# Shaping a nanobody against a lasso peptide biosynthesis protein

Our target was the lasso peptide biosynthesis B2 protein from Solirubrobacterales: MRRRPEIADARAAWWTWRAVRDVRAQLRAGAVRDVRVPAPPAVPERAGRAVRLILRRESPSCFERSLVLQRWLAAQGQPVDLIVGTEGGARGNFTAHAWLDGESQPDGHRYVEMLRLAP

Our starting binder was this nanobody: QVQLVESGGGLVQAGGTLKLSCAASGSIEDFLIMAWYRQAPGKQRELVASIAINGNIDYADSVKGRFTISKDNAENTLYLRMNSLKPEDTAVYYCKAKRIGPGGYEPYWGQGTQVTVSS

In silico complex, binder last:
């Protein structure tokens, strides 16, 4: 018997909420390369709308958001690398940003890739 | 969290050499960028040299060819070797680093070490 779509969305949302908090706890304790995002529930791809909604609501850092979304996509058979890039160098306002490979950068920044993390 | 402590400053005659160290209390392998800044009396703090996680190095024009930045991941230490020192290099030298942390990218500053170059 198939589960109702609303239950799948709720499970994905709950997982996303917990995943953000788990990632934050791990970042406080250790190295970025050692962070492990908990496995998402086995739910249909459409539940990814709930994942993205919770990510927007919880306002995670771009790195935290990218880690959680990367894990979700990998579980959906869509593995993508996480990229950390920087702009401005150390001479001025050094900024860093994290995103998933293939995402557009809407604010026109020219980031230099510094780190790439596979799922 | 991570503490940065500078050492190796002192008084040196023009034309001399000094090597500054910045010891971190934890691993430096995940720092996106580490850098040396300096602040001379009555002047703004300025970048001297930086080394990024991808190996990219940048120098201020005033120190190119005279200063060398390096790091040792095994000893969690950043270095600045300063050759052909000039009186205008007189300043407090600061270590800065930026890593990925919970909620965003975290800057760390050392307390500084005085370098004085006499004519």
């Amino acid at each position: 018997m198939r589960r109702r779509p609303e239950i799948a969305d709720a499970r994905a949302a709950w997982w996303t909420w917990r995943a953000v908090r788990d990632v934050r706890a791990q970042l406080r304790a250790g190295a970025v390369r050692d962070v492990r995002v908990p496995a998402p529930p086995a739910v249909p791809e459409r539940a990814g709308r709930a994942v993205r909604l919770i990510l927007r609501r919880e306002s995670p850092s771009c790195f935290e958001r990218s880690l959680v979304l990367q894990r979700w996509l990998a579980a959906q058979g869509q593995p993508v690398d996480l990229i950390v890039g920087t702009e401005g160098g150390a001479r001025g306002n050094f900024t860093a940003h994290a995103w998933l490979d293939g995402e557009s950068q809407p604010d026109g920044h020219r980031y230099v890739e510094m780190l790439r993390l596979a799922p | 969290q991570v503490q940065l402590v500078e050492s190796g400053g002192g008084l040196v005659q023009a034309g001399g050499t000094l090597k500054l160290s910045c010891a971190a209390s934890g691993s430096i392998e995940d720092f996106l960028i580490m850098a040396w800044y300096r602040q001379a009396p009555g002047k703004q703090r300025e970048l001297v040299a930086s080394i990024a996680i991808n190996g990219n190095i940048d120098y201020a024009d005033s120190v190119k060819g005279r200063f060398t930045i390096s790091k040792d991941n095994a000893e969690n230490t950043l270095y600045l070797r300063m050759n052909s020192l000039k009186p205008e290099d007189t300043a407090v030298y600061y270590c800065k680093a930026k890593r990925i942390g919970p909620g965003g990218y975290e800057p760390y500053w050392g307390q500084g070490t005085q370098v004085t170059v006499s004519s």

Let's begin at the site. The target offered a helical region around R24, L27, V32 and R33, strands bearing V84, A96 and M114, and a loop carrying A90, R91 and F94. The nanobody's CDR1 and CDR3 loops each reached across these regions, while CDR2 rested on target M114. Numbering runs sequentially along each chain, without an antibody scheme.

All the structures and binding effects here were computed, and only experiments could confirm them.

## 1. N54P, R99K and G103N

The first mutant combined N54P in CDR2 with R99K and G103N in CDR3, and it was far inferior to the start by the score. Originally, binder N54 touched target M114, R99 hydrogen-bonded to the backbone of target L27, and the G103 backbone bonded to target E64. The mutant could not be placed reliably. Adding proline and removing glycine both restrict a backbone, which may have strained the loops.

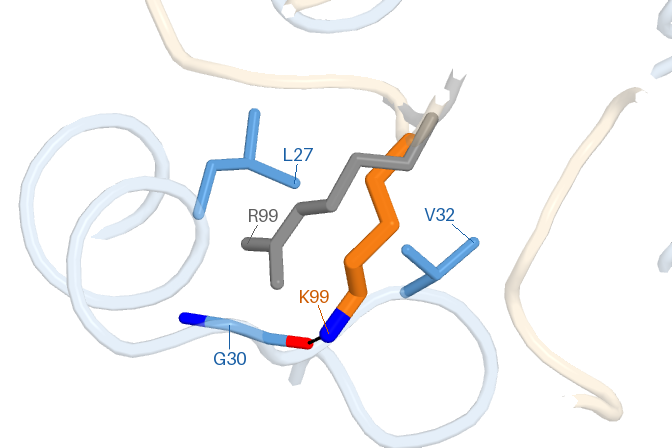
R99K near target L27, G30 and V32, with the old side chain gray, the new one orange and target residues blue. Only one of the repeated predictions is pictured each time, with dashes for its possible hydrogen bonds; the text follows the consensus of the predictions, so the two can differ.

## 2. I53A and R99N

With I53A in CDR2 and R99N in CDR3, predicted binding was reduced relative to the start. Binder I53 had leaned on target M114, and R99 had reached the backbone of target L27. Both replacements were shorter and perhaps fell short of those partners, but no dependable pose emerged to show it.

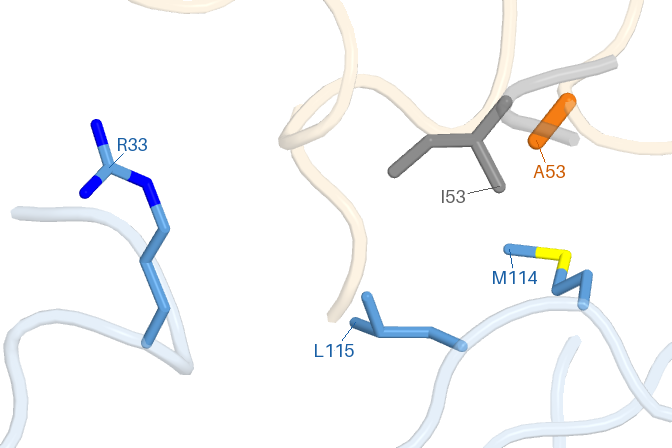
I53A beside target R33, M114 and L115.

## 3. R99M and P102L

Pairing R99M with P102L, both in CDR3, gave a mutant that greatly underperformed the start in silico. Binder P102 had nestled against target R24, L27 and R28. Leucine lacks proline's rigid ring, and methionine cannot replace arginine's hydrogen bond to target L27. The new placement was uncertain, and either loss could have mattered.

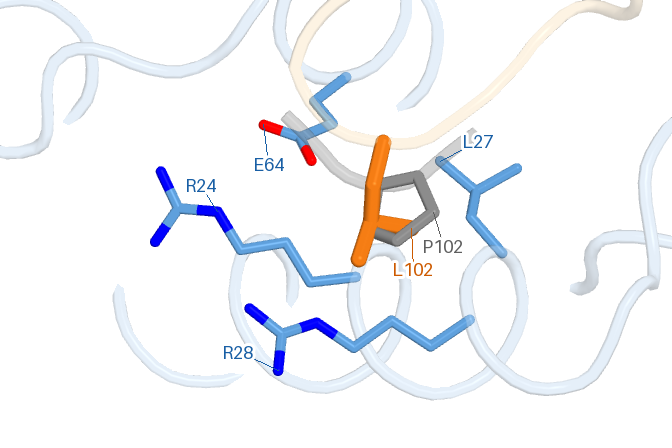
P102L with target R24, L27, R28 and E64.

## 4. L32M, I33E and P102L

P102L next appeared with L32M and I33E in CDR1, and predicted binding was sharply reduced from the start. Binder L32 had contacted target V84, while I33 lay against target A90 and F94. A charge would plausibly be costly on that nonpolar patch, though with the proline also gone and no trustworthy pose, the cause stayed open.

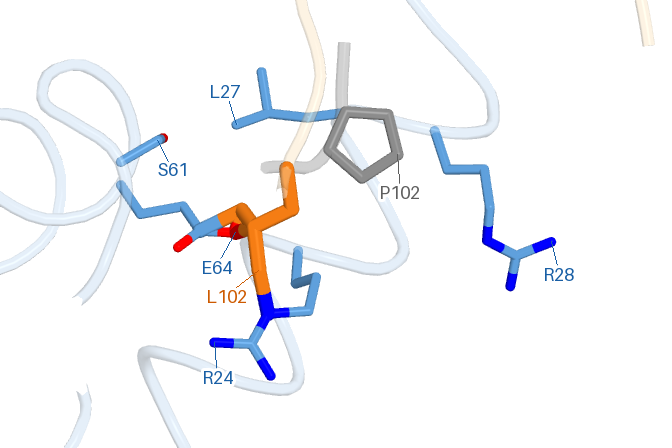
P102L among target R24, L27, R28, S61 and E64.

## 5. I33L and I53Q

The mutant carrying I33L and I53Q was also much inferior to the start by the score. Leucine changed the branching of the side chain that had met target A90 and F94, and glutamine put a polar amide where isoleucine had met target M114. Both might have disturbed hydrophobic packing, but the complex was too uncertain to interpret.

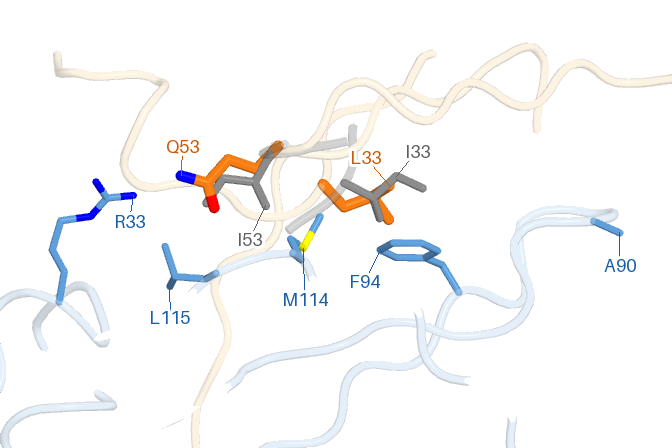
I53Q and I33L with target R33, A90, F94, M114 and L115.

## 6. I33F and G103K

Together, I33F and G103K underperformed in silico, so the start remained the best design so far. Here we had contacts to compare. Binder F33 kept target F94 but lost A90. Binder K103 found no lasting partner, whereas the glycine backbone had bonded to target E64. Extra bulk apparently bought nothing at either position.

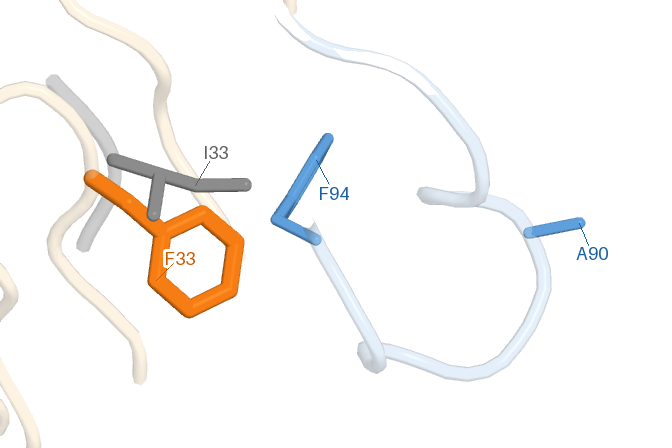
I33F against target A90 and F94.

## 7. E29S and A52L

Next came E29S in CDR1 and A52L in CDR2, and predicted binding was greatly improved. Binder position 29 only grazed target R33, before and after. At binder position 52, alanine had touched target M114, while leucine reached G89, A90 and F94 in the target loop. Binder S50 and D58 also engaged target A90, although R99 lost its bond to target L27.

Better filling beside that loop was a likely explanation, but neither substitution was tested alone. Both were carried forward.

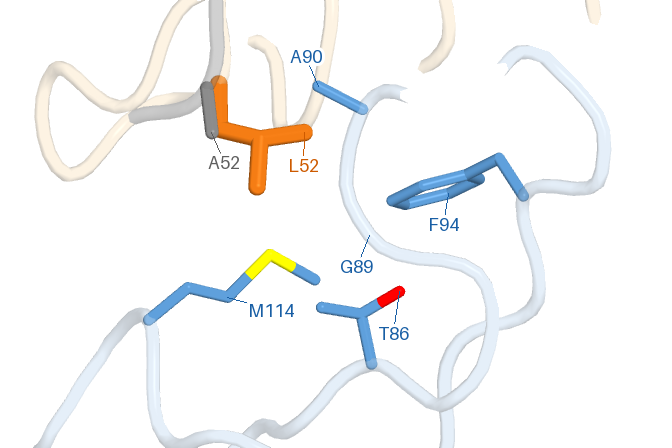
A52L with target T86, G89, A90, F94 and M114.

## 8. D58M

On that new background, D58M in CDR2 was inferior by the score and was dropped. The aspartate had lain against target A90 and R91, whereas methionine met G89 and A90. Binder S50 also lost its hydrogen bond to the target A90 backbone. An acidic side chain probably suited the neighborhood of positively charged target R91 better.

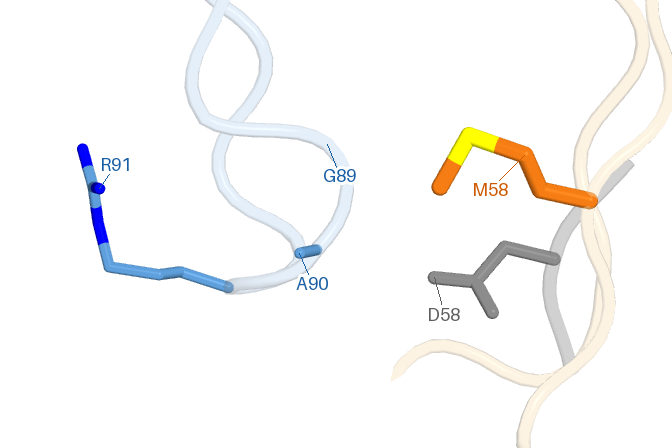
D58M near target G89, A90 and R91.

## 9. I53L

A lone substitution in CDR2, I53L, outperformed the best design so far in silico and was kept. Both isomers touched target M114, so that contact alone did not explain the gain. Elsewhere, binder D30 and Y37 gained hydrogen bonds to the backbones of target V32 and A90, respectively, while D30 lost its salt bridge to target R33. Different branching may have let the interface settle differently.

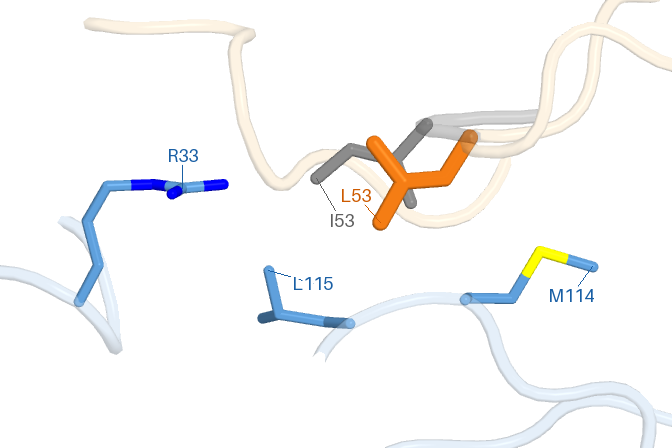
I53L beside target R33, M114 and L115.

## 10. S50L, D58W and K98Y

When S50L and D58W in CDR2 joined K98Y in CDR3, predicted binding was heavily reduced. In the best design so far, binder D58 formed a salt bridge with target R91; tryptophan gave that up and rested on target A90. Binder L50 gained target F94, but Y98 left it and merely brushed target G92. Lost charge pairing and crowding were both plausible causes.

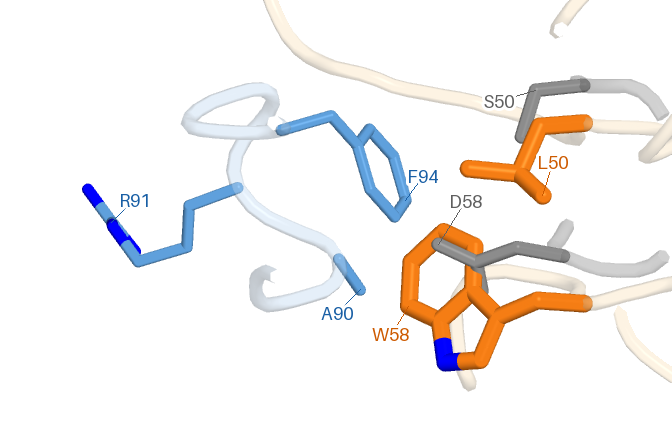
D58W and S50L with target A90, R91 and F94.

## 11. S29I, L53M and Y105L

This mutant changed every CDR, through S29I, L53M and Y105L, and it was superior by the score. Binder I29 lay against target R33, replacing a backbone hydrogen bond, and M53 stayed on target M114. Binder L105 kept target F94, T95 and A96, while giving up tyrosine's contact with target F63 and its hydrogen bonds to the target backbone.

Meanwhile, binder D30 regained its salt bridge to target R33, and L32 met target V84. Those gains may have outweighed the lost bonds. All three substitutions went forward.

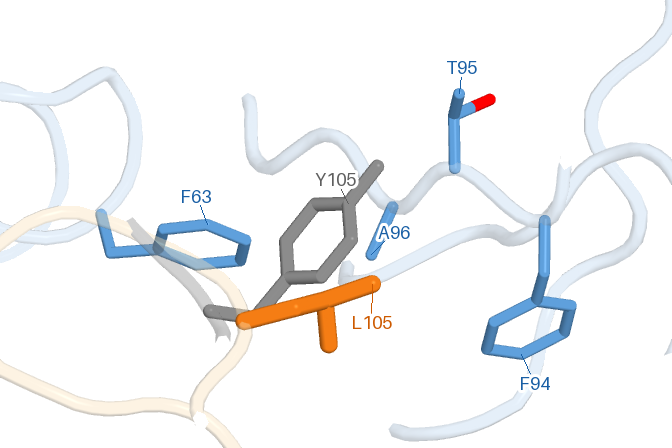
Y105L against target F63, F94, T95 and A96.

## 12. D30N and L105Y

Combining D30N in CDR1 with the reversal L105Y produced a mutant that badly underperformed this new best in silico. Binder N30 traded the salt bridge with target R33 for hydrogen bonds to the backbone of target G30 and V32. Tyrosine again bonded to the target F94 backbone, but binder L32 and I100 both lost target V84. The added hydrogen bonds seemingly could not offset the losses.

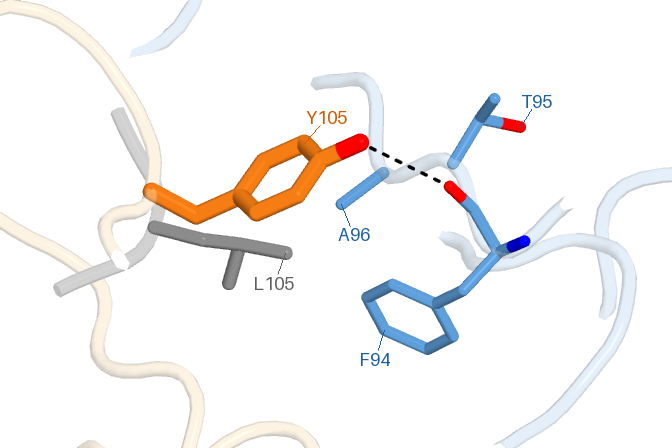
L105Y against target F94, T95 and A96.

## 13. N54K and K98M

The pair N54K and K98M was inferior to the best design so far by the score. Binder K54 kept target M114 and added E113, and binder M98 lay against target F94, which lysine had only skimmed. Those local gains did not explain the result. The cost may have arisen in CDR1, where binder D30 lost packing against target A31 and R33, and L32 lost target F94.

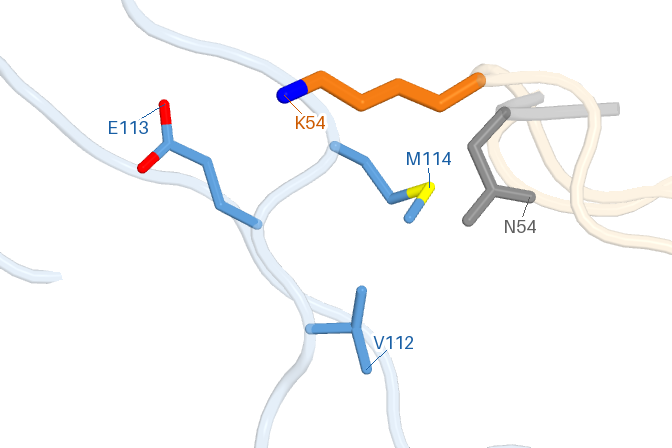
N54K near target V112, E113 and M114.

## 14. M53N and Y59K

Two CDR2 substitutions, M53N and Y59K, reduced predicted binding. Binder position 59 kept its hydrogen bond to target R91, which used the binder's backbone. Binder N53 exchanged packing on target M114 for a hydrogen bond to its backbone, and framework L47 lost target R91. A preference for nonpolar residues at binder position 53 would fit, though Y59K could have contributed.

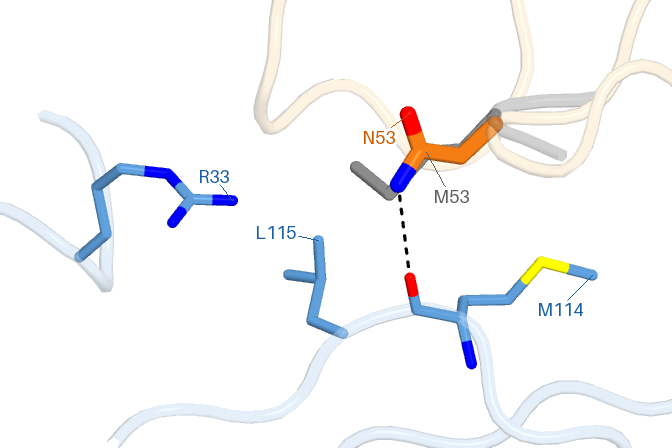
M53N beside target R33, M114 and L115.

## 15. N54Q, P102F and L105F

With N54Q, P102F and L105F, the design was far inferior by the score. Binder Q54 still met target M114, and F102 still met target R24, L27 and R28. Binder F105 kept target A96 but moved from F94 and T95 to C62, V84 and H97. Two large rings may have distorted CDR3, particularly without proline to stiffen it.

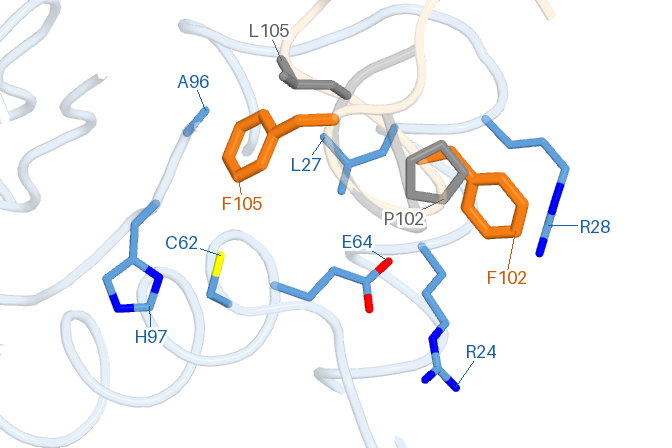
L105F and P102F with target R24, L27, R28, C62, E64, A96 and H97.

## 16. D30N and G101R

D30N returned alongside G101R in CDR3, and predicted binding was strongly reduced. Binder N30 kept target A31 and held R33 through a hydrogen bond in place of the salt bridge. Glycine had hardly reached target L27, while arginine lay against target R28 and bonded to its backbone. Positive charge beside an arginine-rich helix, or lost glycine flexibility, might have outweighed that new contact.

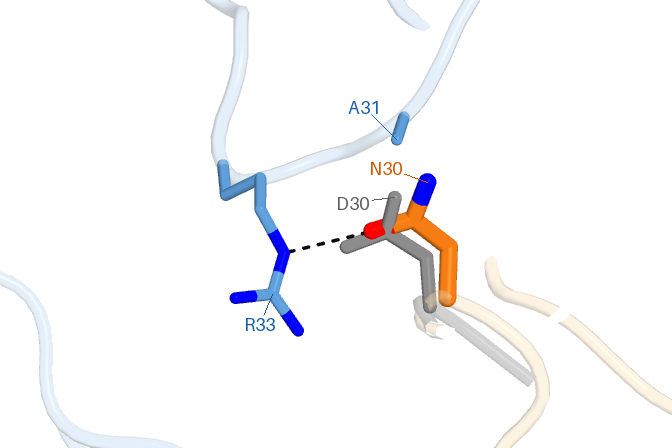
D30N near target A31 and R33.

## 17. D30G

By itself, D30G underperformed the best design so far in silico. Removing the side chain erased the packing on target A31 and R33 along with the salt bridge, leaving only a glancing approach to target V32. Binder I100 also lost target V32. The lost contacts, or a looser CDR1, could account for the decline.

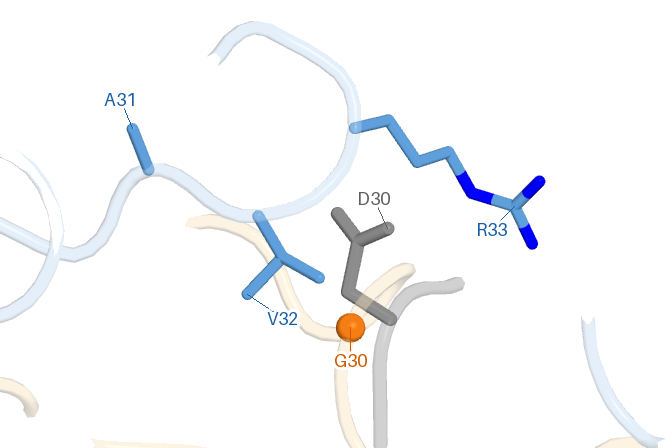
D30G near target A31, V32 and R33.

## 18. I33M

After I33M in CDR1, predicted binding was essentially unchanged, and isoleucine stayed. Methionine covered the same target residues, A90 and F94, while neighboring binder L32 exchanged target T86 for M114. A flexible nonpolar chain apparently did much the same job.

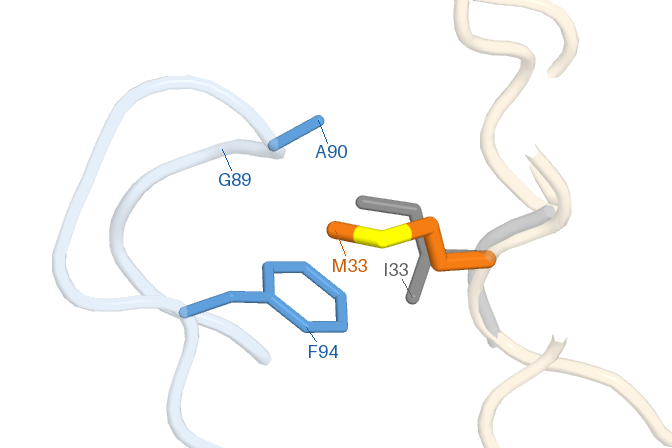
I33M against target G89, A90 and F94.

## 19. D30N

Tested alone, D30N was about level by the score, so aspartate was retained. Asparagine preserved the packing on target A31 and R33 and hydrogen-bonded to R33, as did the backbone of binder I29. The charge therefore seemed dispensable. Looking back, this pointed to L105Y and G101R as the likelier liabilities in mutants 12 and 16, either alone or in combination with D30N.

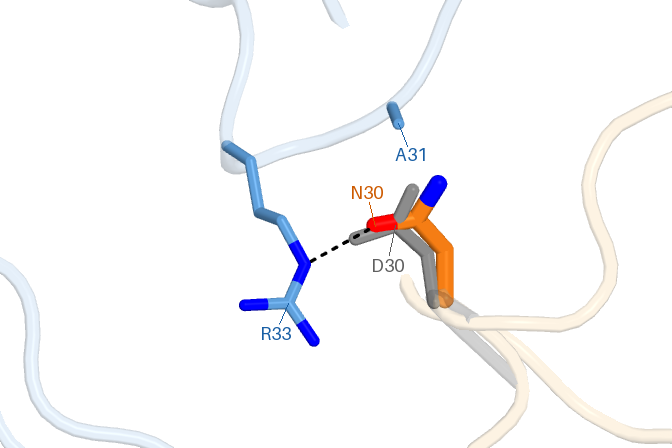
D30N beside target A31 and R33.

## What this target wanted from a binder

The overall best was mutant 11, which carried E29I, A52L, I53M and Y105L relative to the start. It was far superior to the start by the score, and its interface was predicted with confidence.

Here is its sequence: QVQLVESGGGLVQAGGTLKLSCAASGSIIDFLIMAWYRQAPGKQRELVASILMNGNIDYADSVKGRFTISKDNAENTLYLRMNSLKPEDTAVYYCKAKRIGPGGLEPYWGQGTQVTVSS

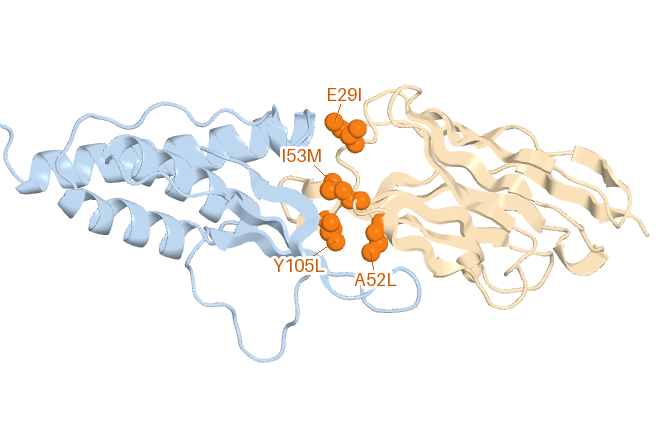
The whole final complex, with the target pale blue, the binder pale orange and side chains that differ from the start as orange spheres.

So what should we take away? The predictions favored a nonpolar, largely aliphatic surface around target F94, formed by binder L32, I33, L52 and L105, with methionine an equal alternative at 33. Binder I100 extended that surface to target V32, F63 and V84. Against target M114, the favored designs carried leucine or methionine at binder position 53.

Around that center, the predictions favored acidic binder D58 facing target R91, and aspartate or asparagine at binder position 30 facing target R33, with I29 alongside. They also favored keeping binder G101, P102 and G103, the compact stretch that set proline against the target helix at R24, L27 and R28.

As for what to avoid, the clearest predicted penalties came from removing the side chain at binder position 30 and replacing D58 with methionine. Combined substitutions argued more tentatively against charge at binder position 33, small or polar residues at 53, bulky replacements at 101 to 103, and aromatic rings at 105.